# Meeting an arginine-rich surface: a 64-residue minibinder on a helix-turn-helix protein

## The chemical problem

Arginine makes an awkward landing site. Each one carries a positive charge that wants an acidic partner, yet its long side chain also offers a surface that other side chains can pack against. The target here, a helix-turn-helix domain-containing protein from Actinomycetota, shows a patch crowded with arginines, broken up by a few acidic residues and some hydrophobic ones. A binder has to supply negative charge without setting it against the target's own acids, and still find something to pack on. Helix-turn-helix domains are best known for binding DNA.

Target sequence: MAISAEVRDCSIAKTLDVIGEKWSLLVIRELLLGTERFEEIARFTGAPRDILTRRLRTLEHHGLVERRRYSEHPPRSSYHLTDLGRTLAPIVAMLRQWGDEHLAGPAGPPLVLQHSCGAILHAEVVCTFCGEAVTAGGVSRASGNLGATAPTPLDTMTP

Starting binder sequence: SSAREALDEFMDVFYGAAADADYDDDDDDDDGDDERTREFYRRVFLDLLREYPEYFRELLRELR

In silico complex, binder last:
């Protein structure tokens, strides 16, 4: 479809190669919630089991998930996020929040999360240098080689 | 329930064995895809049955 010489190389594209298939992020959601058994992951995600097997293999291959054998006769396995896999928690939380805000029906959010501070989780992405919220108009492309200080705003960049 | 837990454990065993068997289905041909997939999982099941017959005898007892 797209001409490969015109495809923009970016870390988002690399991320999607790992977690961009529909079921992959739902698998990560379950593992973040403490679900570790294959059949429970299949049940709570709705993924067909042959697809789930492939998603877990991909996540293992990229170091986000590890499979632990906890018995031998017969072998029984459980699935767990690695330290690297757990770094996706804020991303999954923000995806849920966006979906709750824009896609949830009148019954309200189907899954409610609580932060360790005791509040119902509502998060905001901020710039660590100034504390201001990250918005489309407030972000621009920097020079790739220099980390430029005068970047082009993202909402004015062409595809 | 004990029966539900036993079935969940079987599914963990079965699909763990499938993962160990390294199923390779990167073939683009859709025509034989379901048949190859069914044969692969049939083989996984039969291998487990042969290797762990006492487990399956106990499983059937739990599911009655």
């Amino acid at each position: 479809m797209a001409i490969s010489a015109e495809v923009r190389d970016c870390s988002i594209a690399k991320t999607l190669d790992v977690i961009g298939e529909k079921w992959s992020l739902l698998v990560i959601r379950e593992l973040l919630l403490g679900t570790e058994r294959f059949e429970e992951i299949a049940r709570f995600t709705g993924a067909p089991r042959d697809i789930l097997t492939r998603r877990l293999r991909t996540l293992e291959h990229h170091g986000l998930v590890e499979r632990r054998r906890y018995s031998e006769h017969p072998p029984r396995s459980s699935y767990h996020l690695t330290d690297l896999g757990r770094t996706l928690a804020p991303i999954v939380a923000m995806l849920r929040q966006w979906g709750d805000e824009h896609l949830a029906g009148p019954a309200g959010p189907p899954l409610v999360l609580q932060h360790s501070c005791g509040a119902i989780l509502h998060a905001e992405v901020v710039c660590t240098f100034c504390g201001e919220a990250v918005t489309a108009g407030g972000v621009s492309r920097a020079s790739g080689n220099l980390g430029a200080t005068a970047p082009t705003p993202l909402d004015t960049m062409t595809p | 329930s004990s029966a539900r837990e036993a079935l969940d454990e079987f599914m963990d065993v079965f699909y763990g064995a499938a993962a160990d068997a390294d199923y390779d289905d990167d073939d683009d041909d859709d025509d034989g895809d379901d048949e190859r997939t069914r044969e692969f999982y049939r083989r996984v099941f039969l291998d487990l049955l042969r290797e762990y017959p006492e487990y399956f005898r106990e499983l059937l007892r739990e599911l009655r």

On the target, R37, R43, R49, R57, R67, R69 and R76 supply most of the positive charge, while E39 and D50 are acidic and F38, L56 and Y79 offer hydrophobic surface. The starting binder met this patch mainly with its first helix, helped by Y41 on helix 2 and by Y52 and Y55 further along, which packed around the target's H73, P74 and P75.

All the structures and outcomes below are computed: each effect is a shift in a structure prediction model's interface score, and none has been tested in the laboratory. Each trial is compared with the parent, meaning the best-scoring design up to that point.

## The acidic face of helix 1

Trial 1 was D20E, near the end of the binder's helix 1. It scored level with the parent, which therefore stayed as it was. D20 had formed a salt bridge with the target's R67. E20 kept that bridge, added one to R69 and packed against R67. The acid was preserved and merely lengthened, which probably explains why so little changed; the extra contact brought no visible gain.

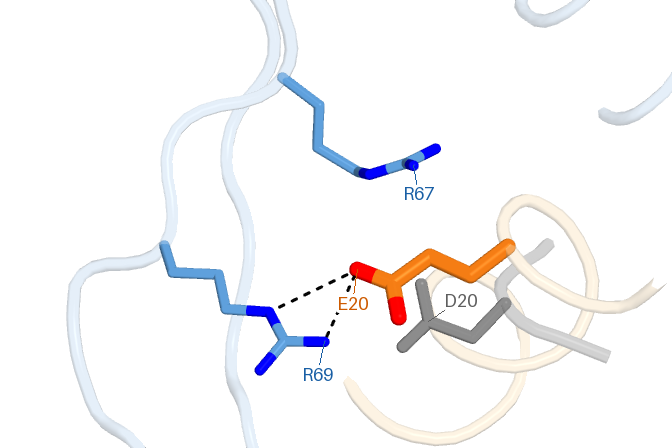
Close-up of D20E, with the old binder side chain in gray, the new one in orange and the target's R67 and R69 in blue. Dashes in these pictures mark polar contacts in a single prediction; the text follows the consensus of the predictions, so the two can differ.

Trial 2, D12Y, changed a residue in the middle of helix 1. It scored below the parent and was not kept. D12 had been busy: it packed on the target's R37, formed a salt bridge with it, and hydrogen-bonded to the backbone of F38 and E39. With tyrosine there, the model could not settle on a placement, so no replacement contacts can be read. The likeliest reason is the loss of the negative charge that had faced R37.

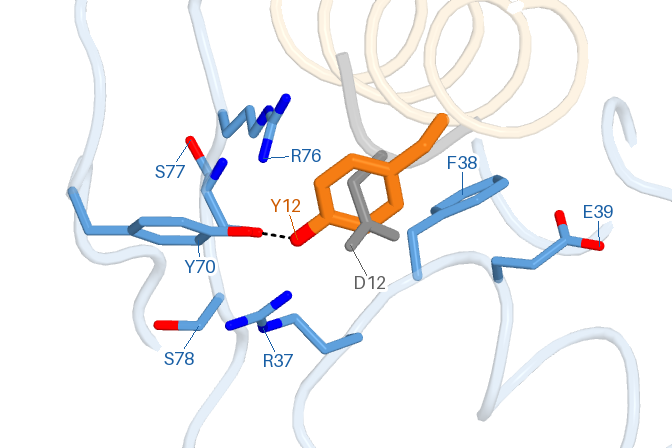
Close-up of D12Y with the target's R37, F38, E39, Y70, R76, S77 and S78.

Trial 3 was E5Y, close to the start of helix 1. The score was essentially unchanged, and the parent stood. Neither E5 nor Y5 held a lasting contact with the target. Elsewhere, the binder's Y23 now packed on R57, but this did not move the score. A position that touches nothing probably has little to lose or gain by a swap.

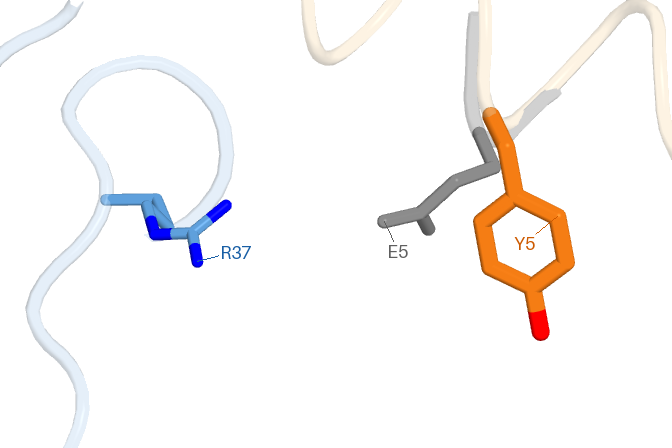
Close-up of E5Y with the target's R37.

Trial 4 combined D8L and D12G, both on helix 1. The pair was computed to be unfavorable, and neither mutation was carried forward. D8 had formed a salt bridge with the target's R43 while sitting near E39, a neighbor of like charge; D12 had the R37 and backbone contacts already described. Neither new residue was placed with confidence. Two negative charges left an arginine-rich surface at once, a plausible cause of the drop. D12Y had already shown that a change at D12 alone could lower the score, so the share owed to D8L remains unknown.

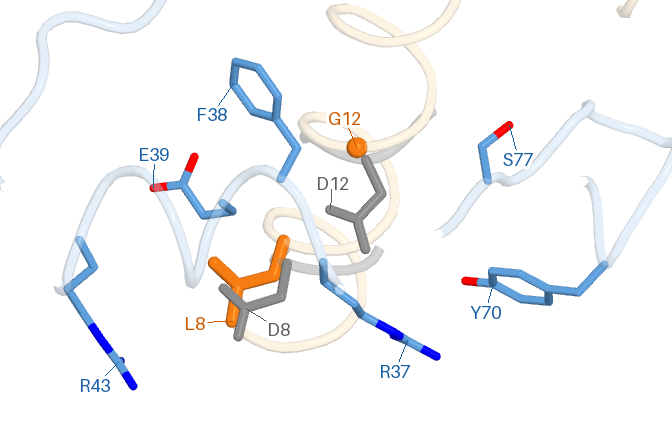
Close-up of D8L and D12G with the target's R37, F38, E39, R43, Y70 and S77.

## Aromatic and aliphatic packing on helices 1 and 2

Trial 5 was Y15W, one helical turn or so beyond D12. Its score matched the parent's, and the mutation was not adopted. Y15 had packed on the target's F38 and R49; W15 packed on both and reached D50 as well. One large aromatic had replaced another, so the main packing survived, and the added contact apparently counted for little.

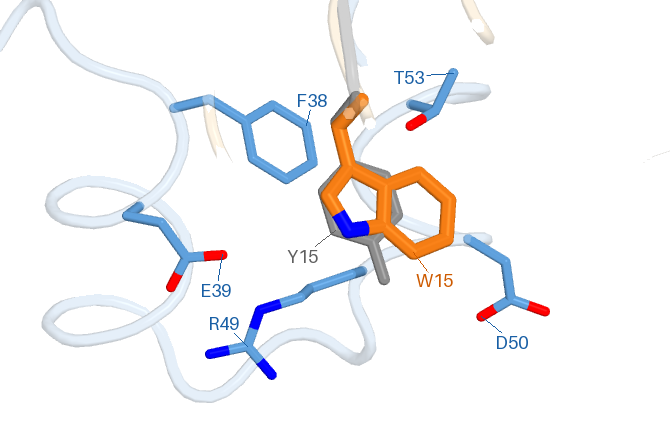
Close-up of Y15W with the target's F38, E39, R49, D50 and T53.

Trial 6 returned to the start of helix 1 with E5I. Again there was no real difference in score, and the parent was retained. Like E5 before it, I5 made no steady contact with the target. The only recorded change lay elsewhere, where the binder's D29 came near the target's E21, a pairing of like charges. Acidic, aromatic and aliphatic residues had now all given much the same result at position 5, consistent with its lying outside the working interface.

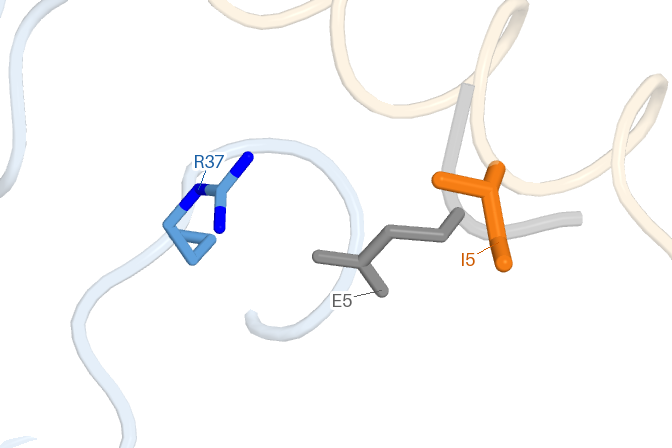
Close-up of E5I with the target's R37.

Trial 7 paired V13L on helix 1 with Y41N on helix 2. Together they scored below the parent, and both were dropped. V13 had packed on the target's P74 and R76, and Y41 on D50. Neither replacement was given a confident position. Asparagine lacks tyrosine's aromatic ring, so lost packing at Y41 may have contributed, but the trial cannot separate that from the effect of V13L.

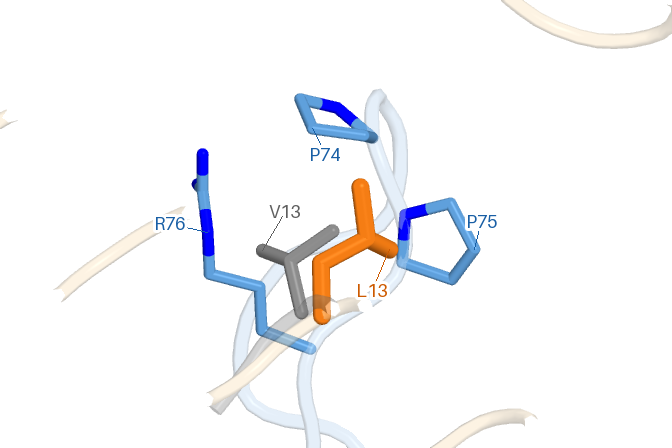
Close-up of V13L with the target's P74, P75 and R76.

Trial 8 tested Y15R. This mutation was computed to be unfavorable, and the parent remained in place. The tyrosine's packing on F38 and R49 was no longer seen, and R15 had no dependable placement. An arginine here brings positive charge towards the target's R49, so repulsion is a reasonable inference, along with the loss of the aromatic ring that Y15W had kept.

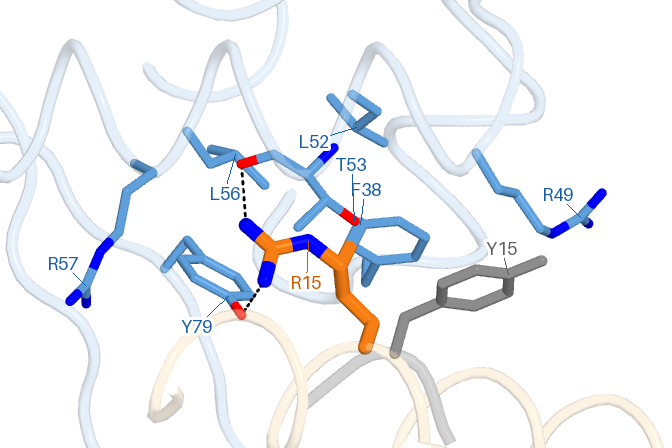
Close-up of Y15R with the target's F38, R49, L52, T53, L56, R57 and Y79.

## The end of helix 1, facing R57 and R67

Trial 9 was A19P, in the last stretch of helix 1. It scored worse than the parent and was discarded. The backbone at A19 had hydrogen-bonded to the target's R57, and the model offered no trustworthy placement for P19. Proline fits poorly inside a helix, so the damage may have come from the binder's own fold as much as from the lost contact.

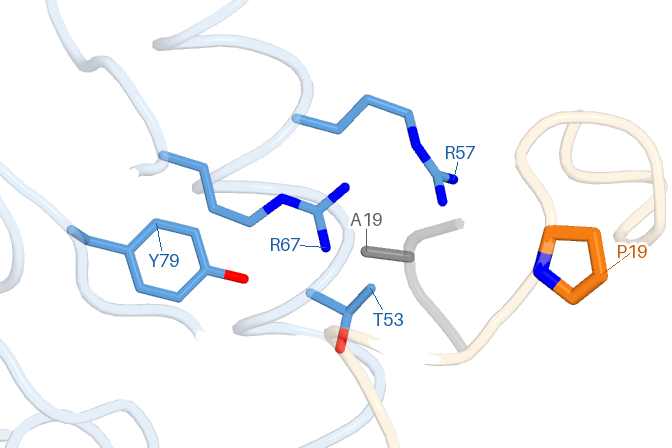
Close-up of A19P, laid onto the earlier design's pose, with the target's T53, R57, R67 and Y79.

Trial 10 joined R4Y, near the start of helix 1, to G16L, further along it. The double mutant fell below the parent, which was kept. R4 had sat near the target's R43, an unhelpful pairing of like charges, while the backbone at G16 had hydrogen-bonded to R67. Neither Y4 nor L16 was confidently placed. Leucine is much bulkier than glycine, and crowding at position 16 is one possible reason, but the two mutations were never separated.

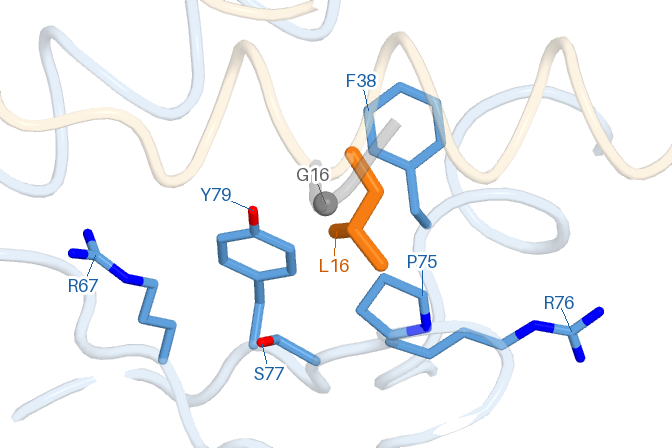
Close-up of G16L with the target's F38, R67, P75, R76, S77 and Y79.

## D12 and Y41 revisited

Trial 11 was D12E, on helix 1. Its score was on a par with the parent's, so nothing was carried forward. E12 still packed on the target's R37 and kept the salt bridge. It gave up the hydrogen bonds to the backbone of F38 and E39 and gained one to Y70. Set beside the loss seen with D12Y, this suggests that the negative charge matters more here than the exact length of the side chain.

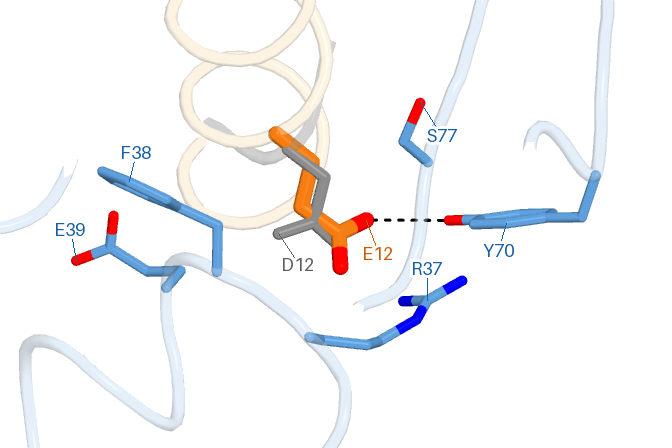
Close-up of D12E with the target's R37, F38, E39, Y70 and S77.

Trial 12 was Y41W, on helix 2. Despite swapping one aromatic for another, it was computed to be unfavorable, and Y41 stayed. The tyrosine had packed on the target's D50; the tryptophan had no reliable position. Tryptophan is larger and may not fit, but the contacts do not establish this.

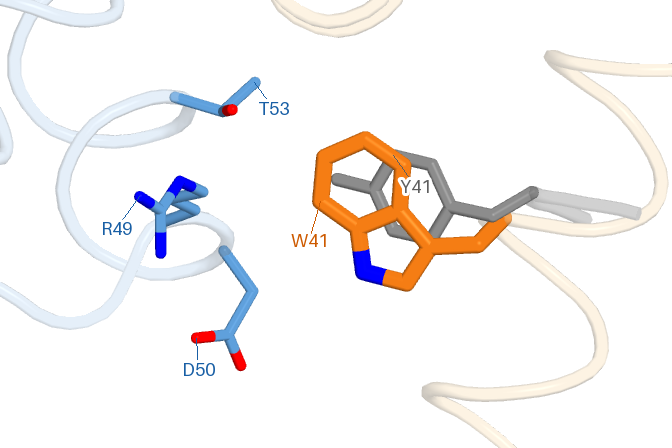
Close-up of Y41W with the target's R49, D50 and T53.

## The loop after helix 1 and the helix that leads into it

Trial 13 was D22G, in the loop just after helix 1. It scored above the parent and became the new one. D22 had made no steady contact with the target, and G22 only grazed R57. So slight a touch hardly accounts for the gain. Glycine's flexibility may have suited the loop, though the contacts do not show it.

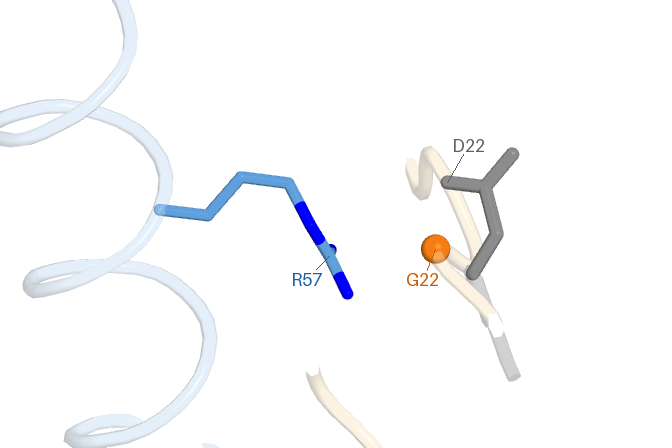
Close-up of D22G with the target's R57.

Trial 14 added E9D and D20E, both on helix 1. The pair scored above the parent, and both were carried forward alongside D22G. Position 9 kept its salt bridge with the target's R76. In this parent D20 had bridged both R67 and R69, whereas E20 held only R69, and the backbone hydrogen bond from G16 to R67 disappeared. The contact list thus shrank while the score rose, and it does not explain why. D20E alone had been neutral in the starting design, but E9D was never tried alone, so the credit cannot be divided.

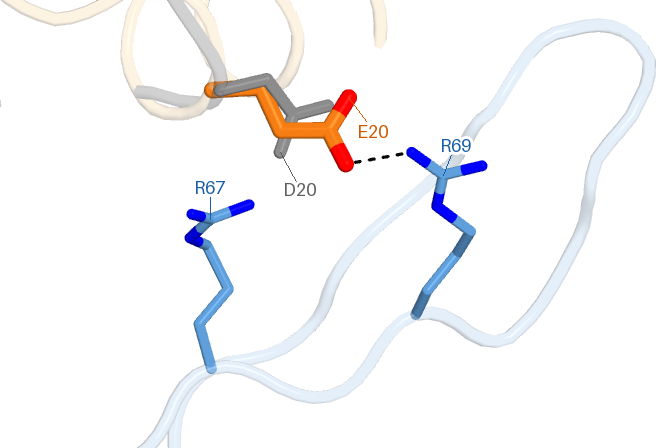
Close-up of D20E with the target's R67 and R69.

Trial 15 was A19I, back at the end of helix 1. It scored above the parent and was kept. A19 had only packed on the target's R67. I19 packed on F38, T53, L56, R57, R67 and Y79, and its backbone hydrogen-bonded to R57. The larger hydrophobic side chain probably filled space that alanine had left open.

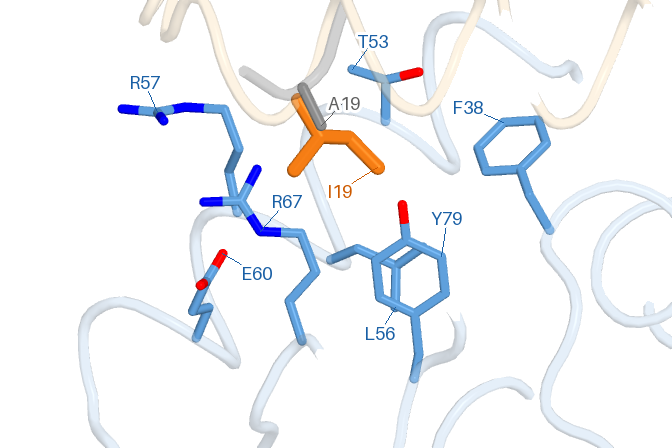
Close-up of A19I with the target's F38, T53, L56, R57, E60, R67 and Y79.

Trial 16 was D25Q, in the loop. The score held steady, and D25 was retained. The aspartate had made only a faint contact with the target's R54, and the glutamine made no steady one. With so little contact to begin with, removing the charge probably cost little.

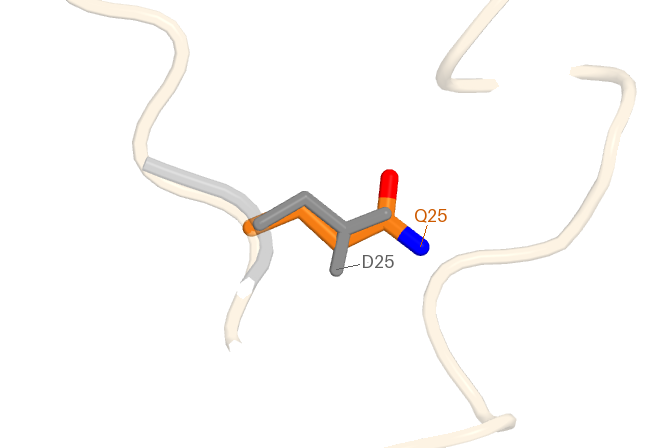
Close-up of D25Q, where no target residue is close enough to be drawn.

## The design that came out on top

The best-scoring design was the one from trial 15, carrying E9D, A19I, D20E and D22G. It scored far above the starting binder, and its interface was predicted with confidence.

Final binder sequence: SSAREALDDFMDVFYGAAIEAGYDDDDDDDDGDDERTREFYRRVFLDLLREYPEYFRELLRELR

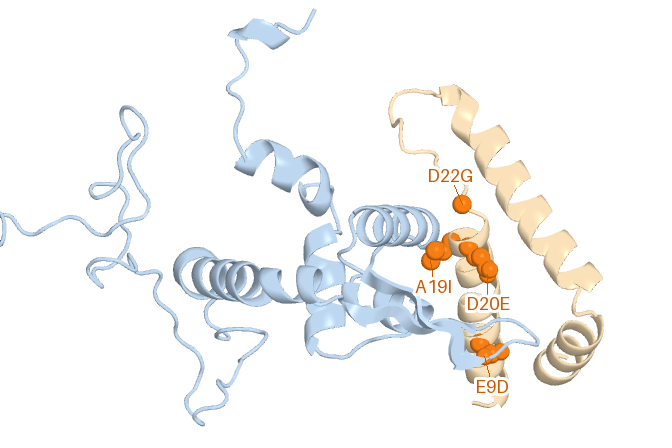
The whole final complex, with the target in pale blue, the binder in pale orange and the side chains that differ from the start as orange spheres.

## What this target wants from a binder

The predictions favor a first helix that sets acids against the target's arginines. Position 12 is the clearest case: aspartate and glutamate both kept the contact with R37 and scored alike, while tyrosine scored lower. Acids also suit position 9, facing R76, and position 20, facing R67 and R69, although no uncharged residue was tried at either. D8 pairs with R43 but also lies near E39, and its own worth was not isolated.

Between those charges, the predictions favor hydrophobic bulk. Position 19 appears to want a side chain that fills the space around F38, L56 and Y79: isoleucine scored above alanine, and proline below it. Position 15 accepts tyrosine or tryptophan against F38 and R49, but not arginine. At position 41, beside D50, tyrosine is the safest choice, since tryptophan scored lower. V13, Y52 and Y55 pack around P74 in the final model, but none was tested alone.

The things to avoid are added positive charge facing the arginines, proline within helix 1 and, more tentatively, bulk at G16. Positions 5 and 25 seem free to vary, at least for the residues tried. D22G is a reminder that a loop residue with almost no contact can still shift the predicted score, for reasons the contacts leave open.